# Mutating a minibinder against RsmD

The target is the bacterial 16S rRNA (guanine(966)-N(2))-methyltransferase RsmD.

Target sequence: MRITSGEYGGRKLSEPKGNAIRPTSDKVRQAIFNMLGARMDIEGATIIDLFCGTGALSFEALSRGADHAILCDLSATSLKLAKENASHLGAMERCTFIKTDASKGFEKKPGQDPANLVFCDPPYDKGLSAKALKALHEKGWLADGCIIVAESEKNLDYTLSEFKIQTEKNYGDTKIVLLEYIL

Starting minibinder: GEIREEIREILEKLKEIFEERAENGDSLAEITYMYIKDILEEDLSEPEFIEDAFEVAKALENYMKYRGKNEEIEMLYEKLKEALERYKAQ

Modelled complex:
């Protein structure tokens, strides 16, 4: 697994062992960033990665000019791997790591910028995406125009009026949906 | 066919422009350059080529939104849109 472009381009990330959750492939990750290039400027962005795993999506965004990434995961093992990857890249100072269940929400502290880009790739689609996005909305985490990249094997029927589907595309069994947050 | 070759030629010109801007440190241009480069390495006859060309048109709109209009980019954007509209009309 390699960063595909930018400051960290070509650098290898450590991969999880025996994980039931499939990491996003390099090809799918590149396609996500192509779609983002049509819809936002990543330069200077604040990122939230709600189910971060290895951190690959966050590190790709940082490599392409994002300012800061908040990496969330319920798994201490996942966060340890993400921290190891950040350390090897020299990106630790650009990252905040939070061990949390993103579907329950977490408080935005004074001085933290709202997010311009959100990655939402839960291990299962048990309504975790919708719950996590609702929590971000309720906690004031989302900047107007924030782009959400949601990965799911199921139909992403988001009923929240603040989230508008911009595009969706299938890659094998994975569906990628880009949503825009509109205040 | 002929429209697909026209689109490819427009993308080749855009690739050169965005390569130069990416080399000068423009991170959004780098994303756009890499996308165009990847498309141009694909089989021209595949349906994905046209889908990706529509996305590149959106990327040009986005680029001009964040970096300002440029006469050469705007001209190639309009040519790309025209070619895509003619493709849809077939």
């Amino acid at each position: 697994m390699r960063i595909t472009s930018g400051e960290y381009g070509g650098r290898k990330l450590s991969e999880p062992k025996g994980n039931a959750i499939r990491p996003t492939s390099d090809k799918v990750r590149q396609a996500i960033f192509n779609m983002l290039g049509a819809r936002m400027d990543i330069e200077g962005a604040t990122i939230i990665d709600l189910f971060c795993g290895t951190g690959a999506l966050s590190f790709e965004a940082l490599s392409r000019g994002a300012d800061h990434a908040i990496l969330c995961d319920l798994s201490a093992t996942s966060l340890k791997l993400a921290k190891e990857n950040a350390s090897h890249l020299g990106a630790m100072e650009r990252c905040t790591f939070i061990k949390t269940d993103a579907s329950k929400g977490f408080e935005k502290k004074p001085g933290q910028d709202p997010a311009n880009l959100v990655f939402c790739d839960p291990p299962y689609d048990k309504g975790l995406s919708a719950k996590a996005l609702k929590a971000l909305h309720e906690k004031g985490w989302l900047a107007d125009g924030c782009i959400i990249v949601a990965e799911s094997e199921k139909n992403l029927d988001y009923t929240l009026s603040e989230f508008k589907i911009q595009t969706e595309k299938n890659y094998g069994d994975t569906k990628i949906v880009l949503l825009e947050y509109i205040l | 066919g002929e429209i697909r070759e026209e689109i490819r030629e427009i993308l080749e010109k855009l690739k050169e422009i965005f390569e130069e801007r990416a080399e000068n440190g423009d991170s959004l241009a780098e994303i756009t350059y890499m996308y165009i480069k990847d498309i141009l390495e694909e089989d021209l006859s595949e349906p994905e080529f046209i889908e990706d060309a529509f996305e590149v048109a959106k990327a040009l709109e986005n680029y001009m939104k964040y970096r300002g209009k440029n006469e050469e980019i705007e001209m190639l954007y309009e040519k790309l849109k025209e070619a895509l509209e003619r493709y849809k009309a077939q």

Every structure and binding outcome here is computed, with nothing measured experimentally.

## Round 1: L28M/E51K/R67K

The binder's Leu28 grazes target Gly37, Met40 and Asp41, Glu51 has no stable contact, and Arg67 forms a salt bridge with Asp41. With the three mutations, predicted binding is weaker. Met28 rests against Asp41, Lys51 brushes target Glu168, and binder Asp38 gains a hydrogen bond to target Asn34. Lys67 keeps its charge but loses the bridge, a possible cause.

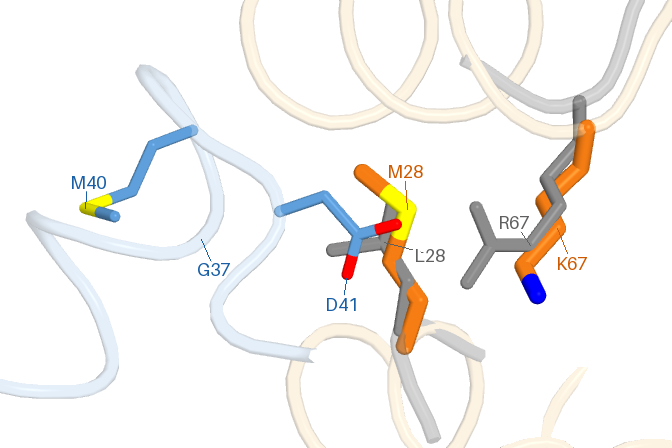
L28M and R67K near Gly37, Met40 and Asp41, with old side chains gray, new ones orange and target residues blue. Only one of the repeated predictions is pictured each time, with dashes for its possible hydrogen bonds; the text goes by what most predictions agree on, which may be fewer bonds.

## Round 2: E30H/N62I/R67V

Binder Glu30 hydrogen-bonds to target Ser5, and Arg67 pairs with Asp41. Binder Asn62 hydrogen-bonds to the backbone of Gly37 and Met40 while lying against Ala38, Arg39 and Met40. The variant ranks far lower, with no reliable bound structure. Three polar interactions are disturbed together, so none can be singled out.

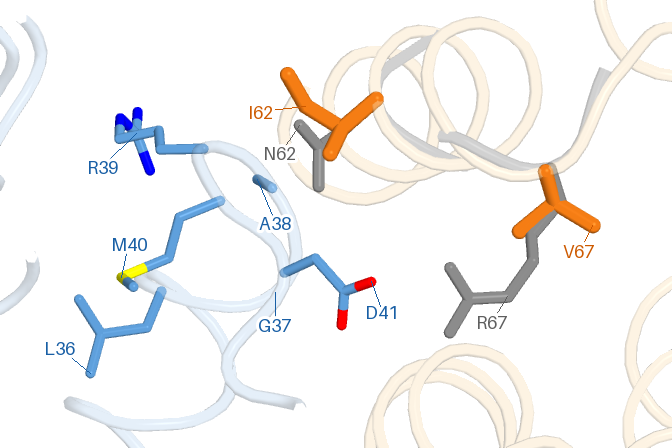
N62I and R67V overlaid on the incumbent's pose, beside target Leu36 through Asp41.

## Round 3: I31F/A59L/N62M

Binder Ile31 leans on target Arg64, Ala59 meets Ala38, and Asn62 holds the target backbone. Predicted affinity decreases sharply, and the binder's placement becomes uncertain. Crowding by larger side chains and loss of the Asn62 amide are both plausible causes.

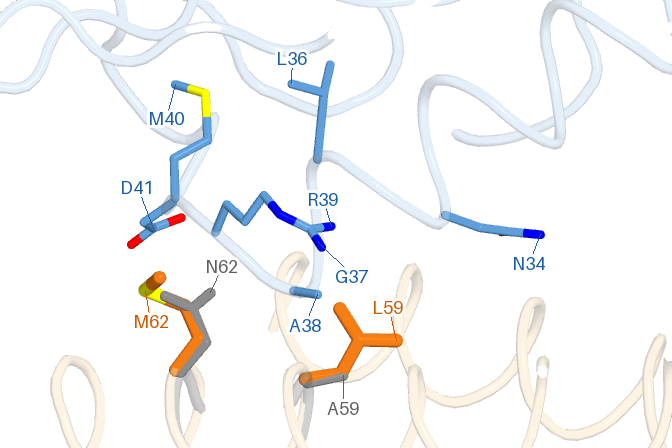
N62M and A59L overlaid on the incumbent's pose, near target Gly37, Ala38 and Met40.

## Round 4: L28M/I31V/N62Q

Binder Leu28 skims target Asp41, Ile31 touches Arg64, and Asn62 bonds to Gly37 and Met40. This combination is far inferior by the score and yields no trustworthy complex. Glutamine keeps the amide but may be too long for those backbone bonds, though the other mutations could contribute.

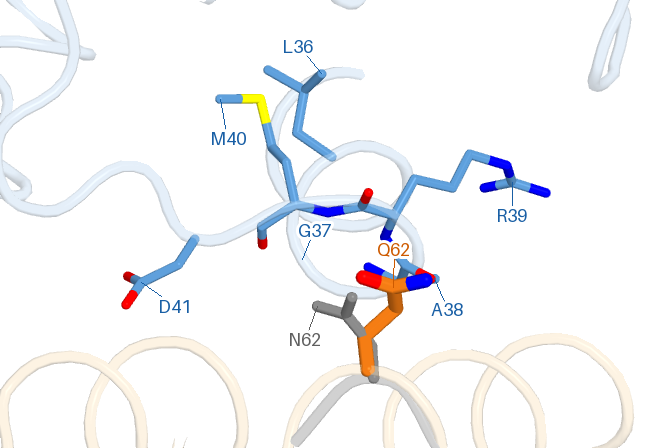
N62Q overlaid on the incumbent's pose, beside target Gly37 through Met40.

## Round 5: A59V

Binder Ala59, on helix 3, sits against target Ala38. Valine here makes predicted binding much weaker, and no dependable pose emerges. Two facing alanines allow a close approach, which a branched side chain probably obstructs.

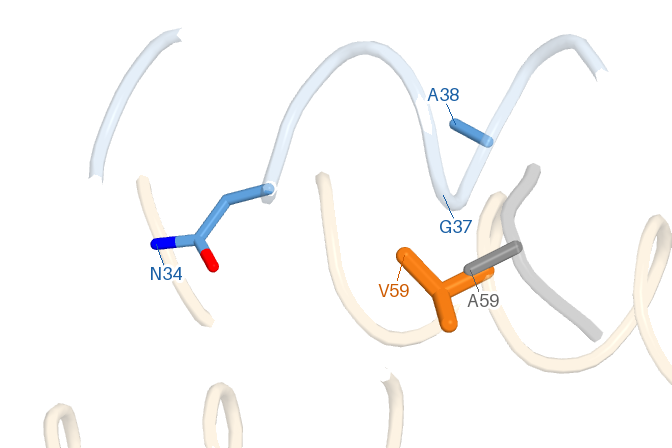
A59V near target Asn34, Gly37 and Ala38.

## Round 6: Y35K

The ring of binder Tyr35, on helix 2, lies against target Asn34. The lysine variant ranks far lower and cannot be placed with confidence. A flexible, charged chain may be a poor substitute for a flat ring.

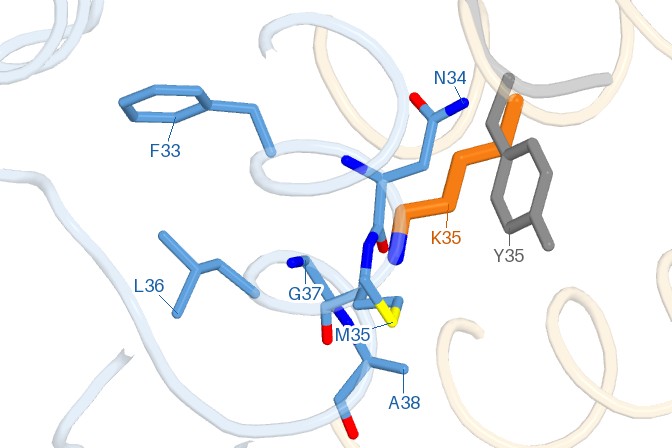
Y35K overlaid on the incumbent's pose, near target Phe33 through Ala38.

## Round 7: Y35H

Binder Tyr35, the contact with target Asn34, now becomes histidine. Predicted affinity increases greatly, and this design becomes the incumbent. His35 still lies against Asn34, while binder Ile31 adds contact with target Ile42 and binder Asp38 hydrogen-bonds to Asn34. A smaller polar ring may preserve flat packing while letting helix 2 settle better.

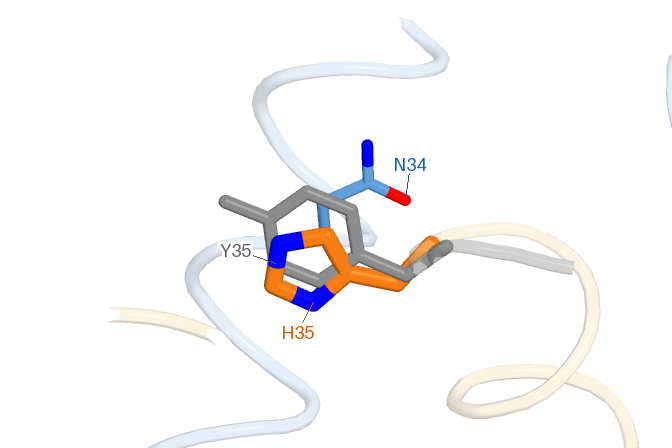
Y35H beside target Asn34.

## Round 8: E23R/I31T/Y66H

Binder Glu23 has no lasting target contact, Ile31 touches Ile42 and Arg64, and Tyr66 covers Met40 and Asp41. The variant is superior by the score, so all three mutations join Y35H in the incumbent. Arg23 also lacks steady contact, His66 keeps the same partners, and Thr31 hydrogen-bonds to Arg64. A hydroxyl plausibly suits that charged neighbor, but its contribution is not isolated.

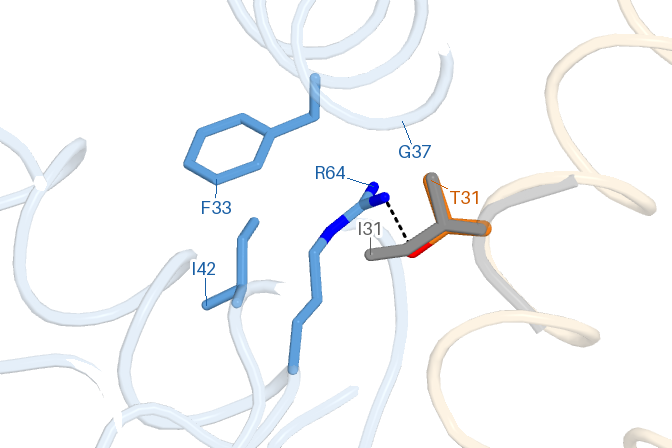
I31T among target Phe33, Gly37, Ile42 and Arg64.

## Round 9: S27K/M34D/Y63H

Binder Ser27 hydrogen-bonds to target Glu43, Met34 rests on Gln30, and Tyr63 has no stable partner. Predicted binding is essentially unchanged, and the incumbent stays. Lys27 lies along Arg64, Asp34 hydrogen-bonds to Ser5, and His63 remains unengaged, while binder Arg67 gains a salt bridge to Glu43. The exchanges may simply balance.

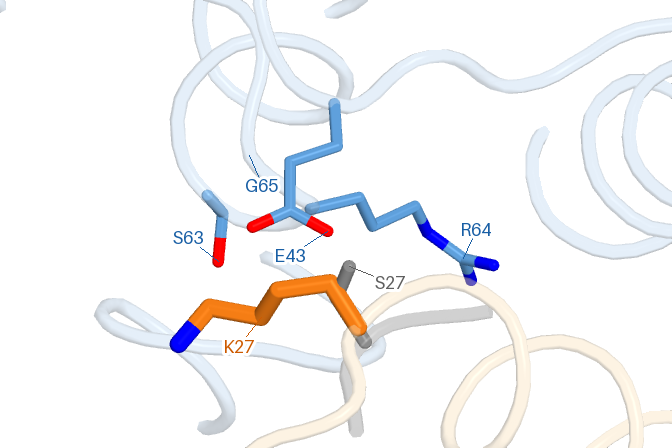
S27K near target Glu43, Ser63, Arg64 and Gly65.

## Round 10: E55Q/A59R/R67A

Binder Glu55 and Arg67 form salt bridges with target Arg39 and Asp41, respectively, and Ala59 faces Ala38. Predicted affinity decreases steeply, leaving no credible pose. Removing both charge pairs could explain it, as could bulk where even valine fares poorly.

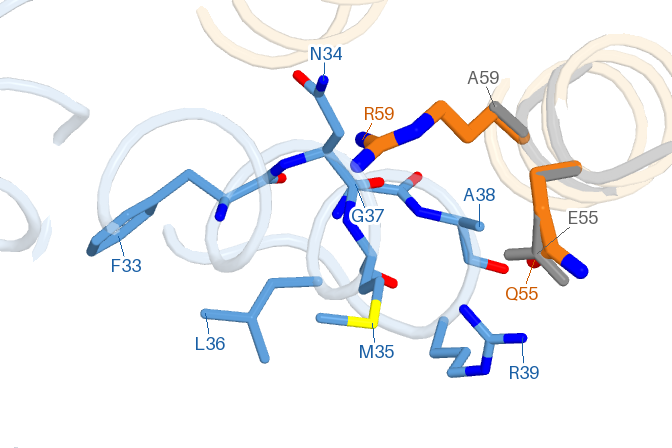
A59R and E55Q overlaid on the incumbent's pose, near target Asn34, Ala38 and Arg39.

## Round 11: T31D/H35L/R67H

Binder Thr31 bonds to target Arg64, His35 contacts Asn34, and Arg67 bridges to Asp41. The result ranks far lower, with its binding mode unresolved. Leucine lacks a ring and histidine lacks arginine's reach, but either explanation is tentative with Asp31 also present.

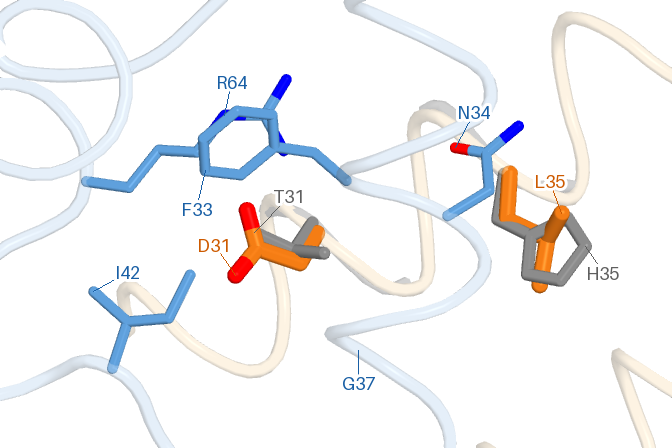
T31D and H35L overlaid on the incumbent's pose, near target Asn34, Ile42 and Arg64.

## Round 12: E55V

Binder Glu55 pairs with target Arg39. With valine, predicted binding is much weaker. Val55 only brushes Asn34 and Ala38, binder Met34 leaves target Gln30, and binder Asp38 switches its hydrogen bond from Asn34 to Gln30. The lost salt bridge is the likeliest cause, especially with binder Lys58 close to the positive Arg39.

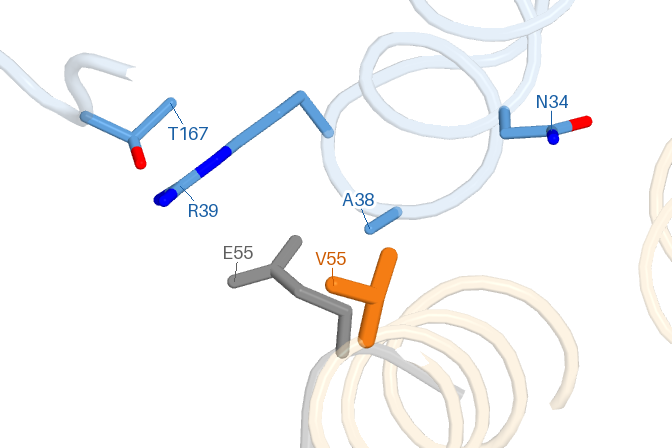
E55V near target Asn34, Ala38, Arg39 and Thr167.

## Round 13: L28I

Binder Leu28 makes only glancing contact with target Gly37, Met40 and Asp41. Its isomer is far inferior by the score. Ile28 presses against Asp41, and the binder's Met34 and Asp38 lose their contacts with Gln30 and Asn34. Branching nearer the backbone might shift helix 2, but the contacts do not clearly explain so large a drop.

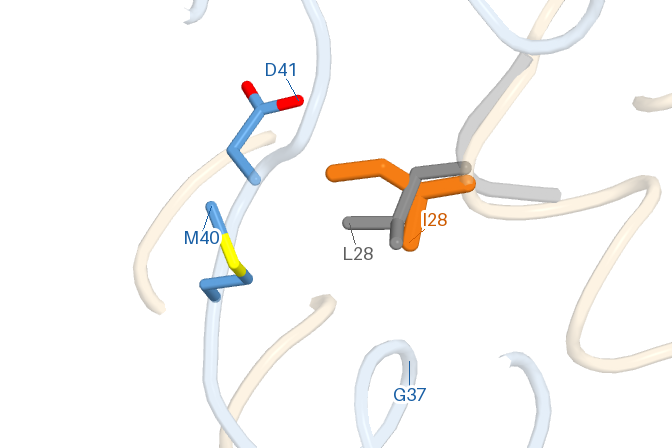
L28I near target Gly37, Met40 and Asp41.

## Round 14: D38M

Binder Asp38 hydrogen-bonds to target Asn34. Predicted affinity holds roughly steady with methionine, which is not kept. Met38 grazes Gln30 and Asn34, binder Met34 loses Gln30, and binder Glu51 takes over the salt bridge to target Lys169 from Asp52. The hydrogen bond thus appears dispensable, and the bridge transferable.

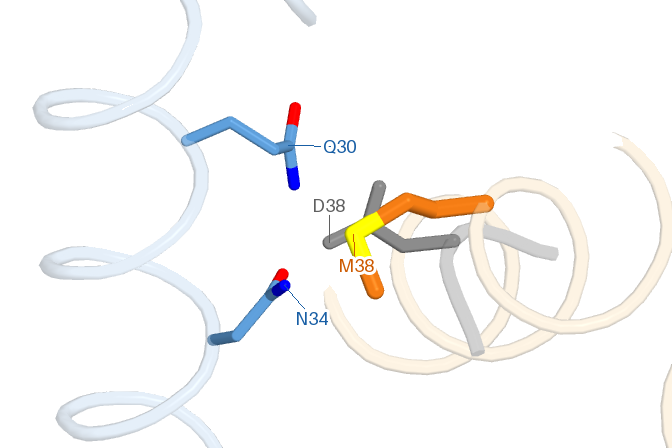
D38M beside target Gln30 and Asn34.

## Round 15: K58M

Binder Lys58 lies against target Ala38 and Arg39, bringing like charges close. The methionine variant ranks about level, leaving the incumbent in place. Met58 retains only the Arg39 contact, so any relief from repulsion may be offset by lost packing.

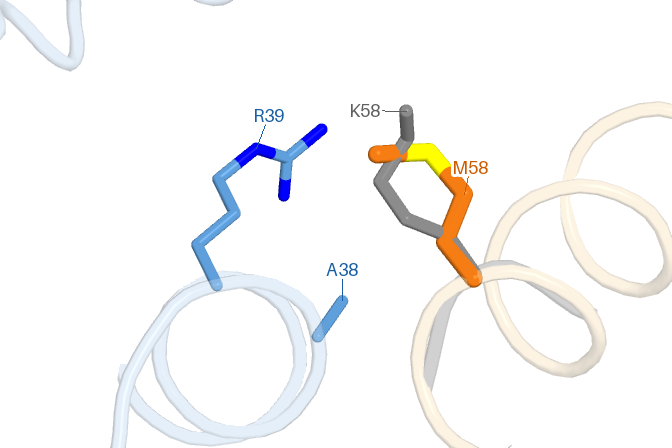
K58M beside target Ala38 and Arg39.

## Round 16: E42Q/D52R/E55I

The binder's loop residue Glu42 forms a salt bridge with target Lys27, as Asp52 does with Lys169 and Glu55 with Arg39. Predicted binding is far weaker, and no convincing complex forms. All three acids are gone and Arg52 would face a lysine, though round 12 suggests that losing Glu55 could suffice.

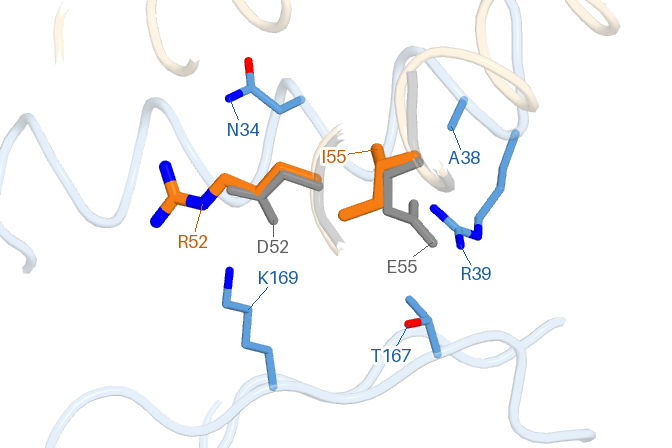
E55I and D52R overlaid on the incumbent's pose, near target Arg39 and Lys169.

## Round 17: M34D

Binder Met34, which rests on target Gln30, is now mutated alone. The score barely moves, and the mutation is not adopted. Asp34 hydrogen-bonds to Ser5 as in round 9, apparently an even trade for the packing.

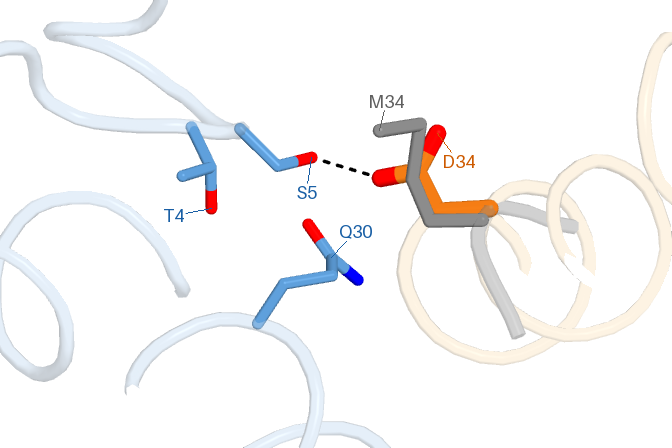
M34D near target Thr4, Ser5 and Gln30.

## Round 18: S27K

Binder Ser27, hydrogen-bonded to target Glu43, is also mutated alone. Predicted affinity stays about the same, and serine is retained. Lys27 lies along Arg64 while binder Arg67 picks up Glu43, which may compensate for the lost bond.

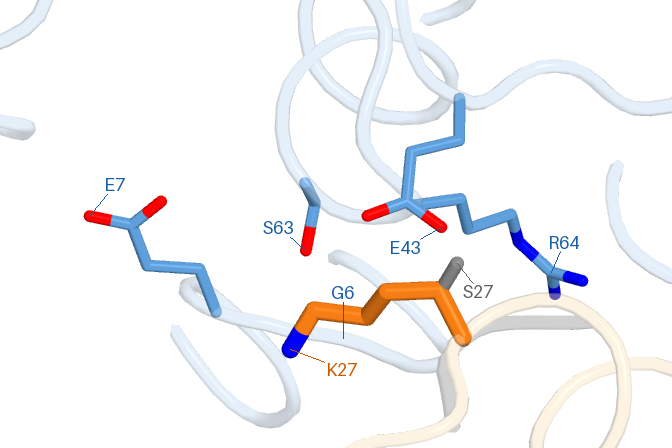
S27K near target Glu43, Ser63 and Arg64.

## The final design and what RsmD favors

The best design is the round 8 incumbent, carrying E23R/I31T/Y35H/Y66H. It ranks far higher than the start and has a confidently predicted interface.

Final sequence: GEIREEIREILEKLKEIFEERARNGDSLAETTYMHIKDILEEDLSEPEFIEDAFEVAKALENYMKHRGKNEEIEMLYEKLKEALERYKAQ

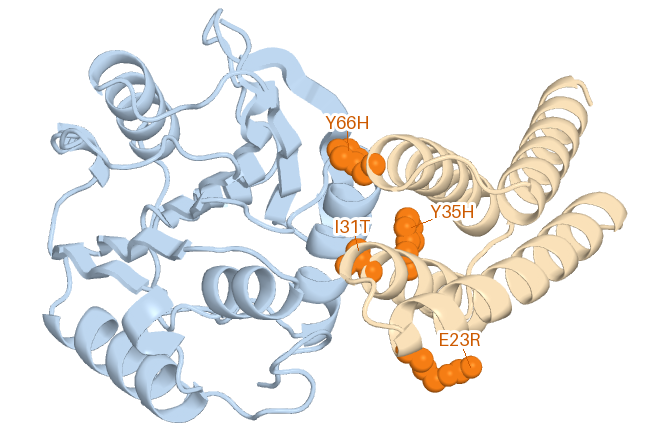
The whole final complex, with the target pale blue, the binder pale orange and side chains that differ from the start as orange spheres.

The predictions favor a close fit of binder helices 2 and 3 against the target stretch from Asn34 to Asp41. Single mutations give the clearest guidance: a compact histidine ring at binder position 35 against Asn34, a small alanine at 59 against Ala38, an acid at 55 for Arg39, and leucine over isoleucine at 28.

Combined mutations tentatively support keeping binder Asn62 for the backbone of Gly37 and Met40, and Arg67 for Asp41. Thr31 bonding to Arg64 and His66 covering Met40 and Asp41 belong to a set that helps as a whole. Binder Glu30, Glu42 and Asp52 supply partners for target Ser5, Lys27 and Lys169, though their separate value is untested.

Binder positions 27, 34, 38 and 58 each tolerate the substitution tried, without predicted gain. The predictions argue against added bulk at 59, lysine at 35, replacing Asn62, and removing the charges that pair with Arg39 and Asp41.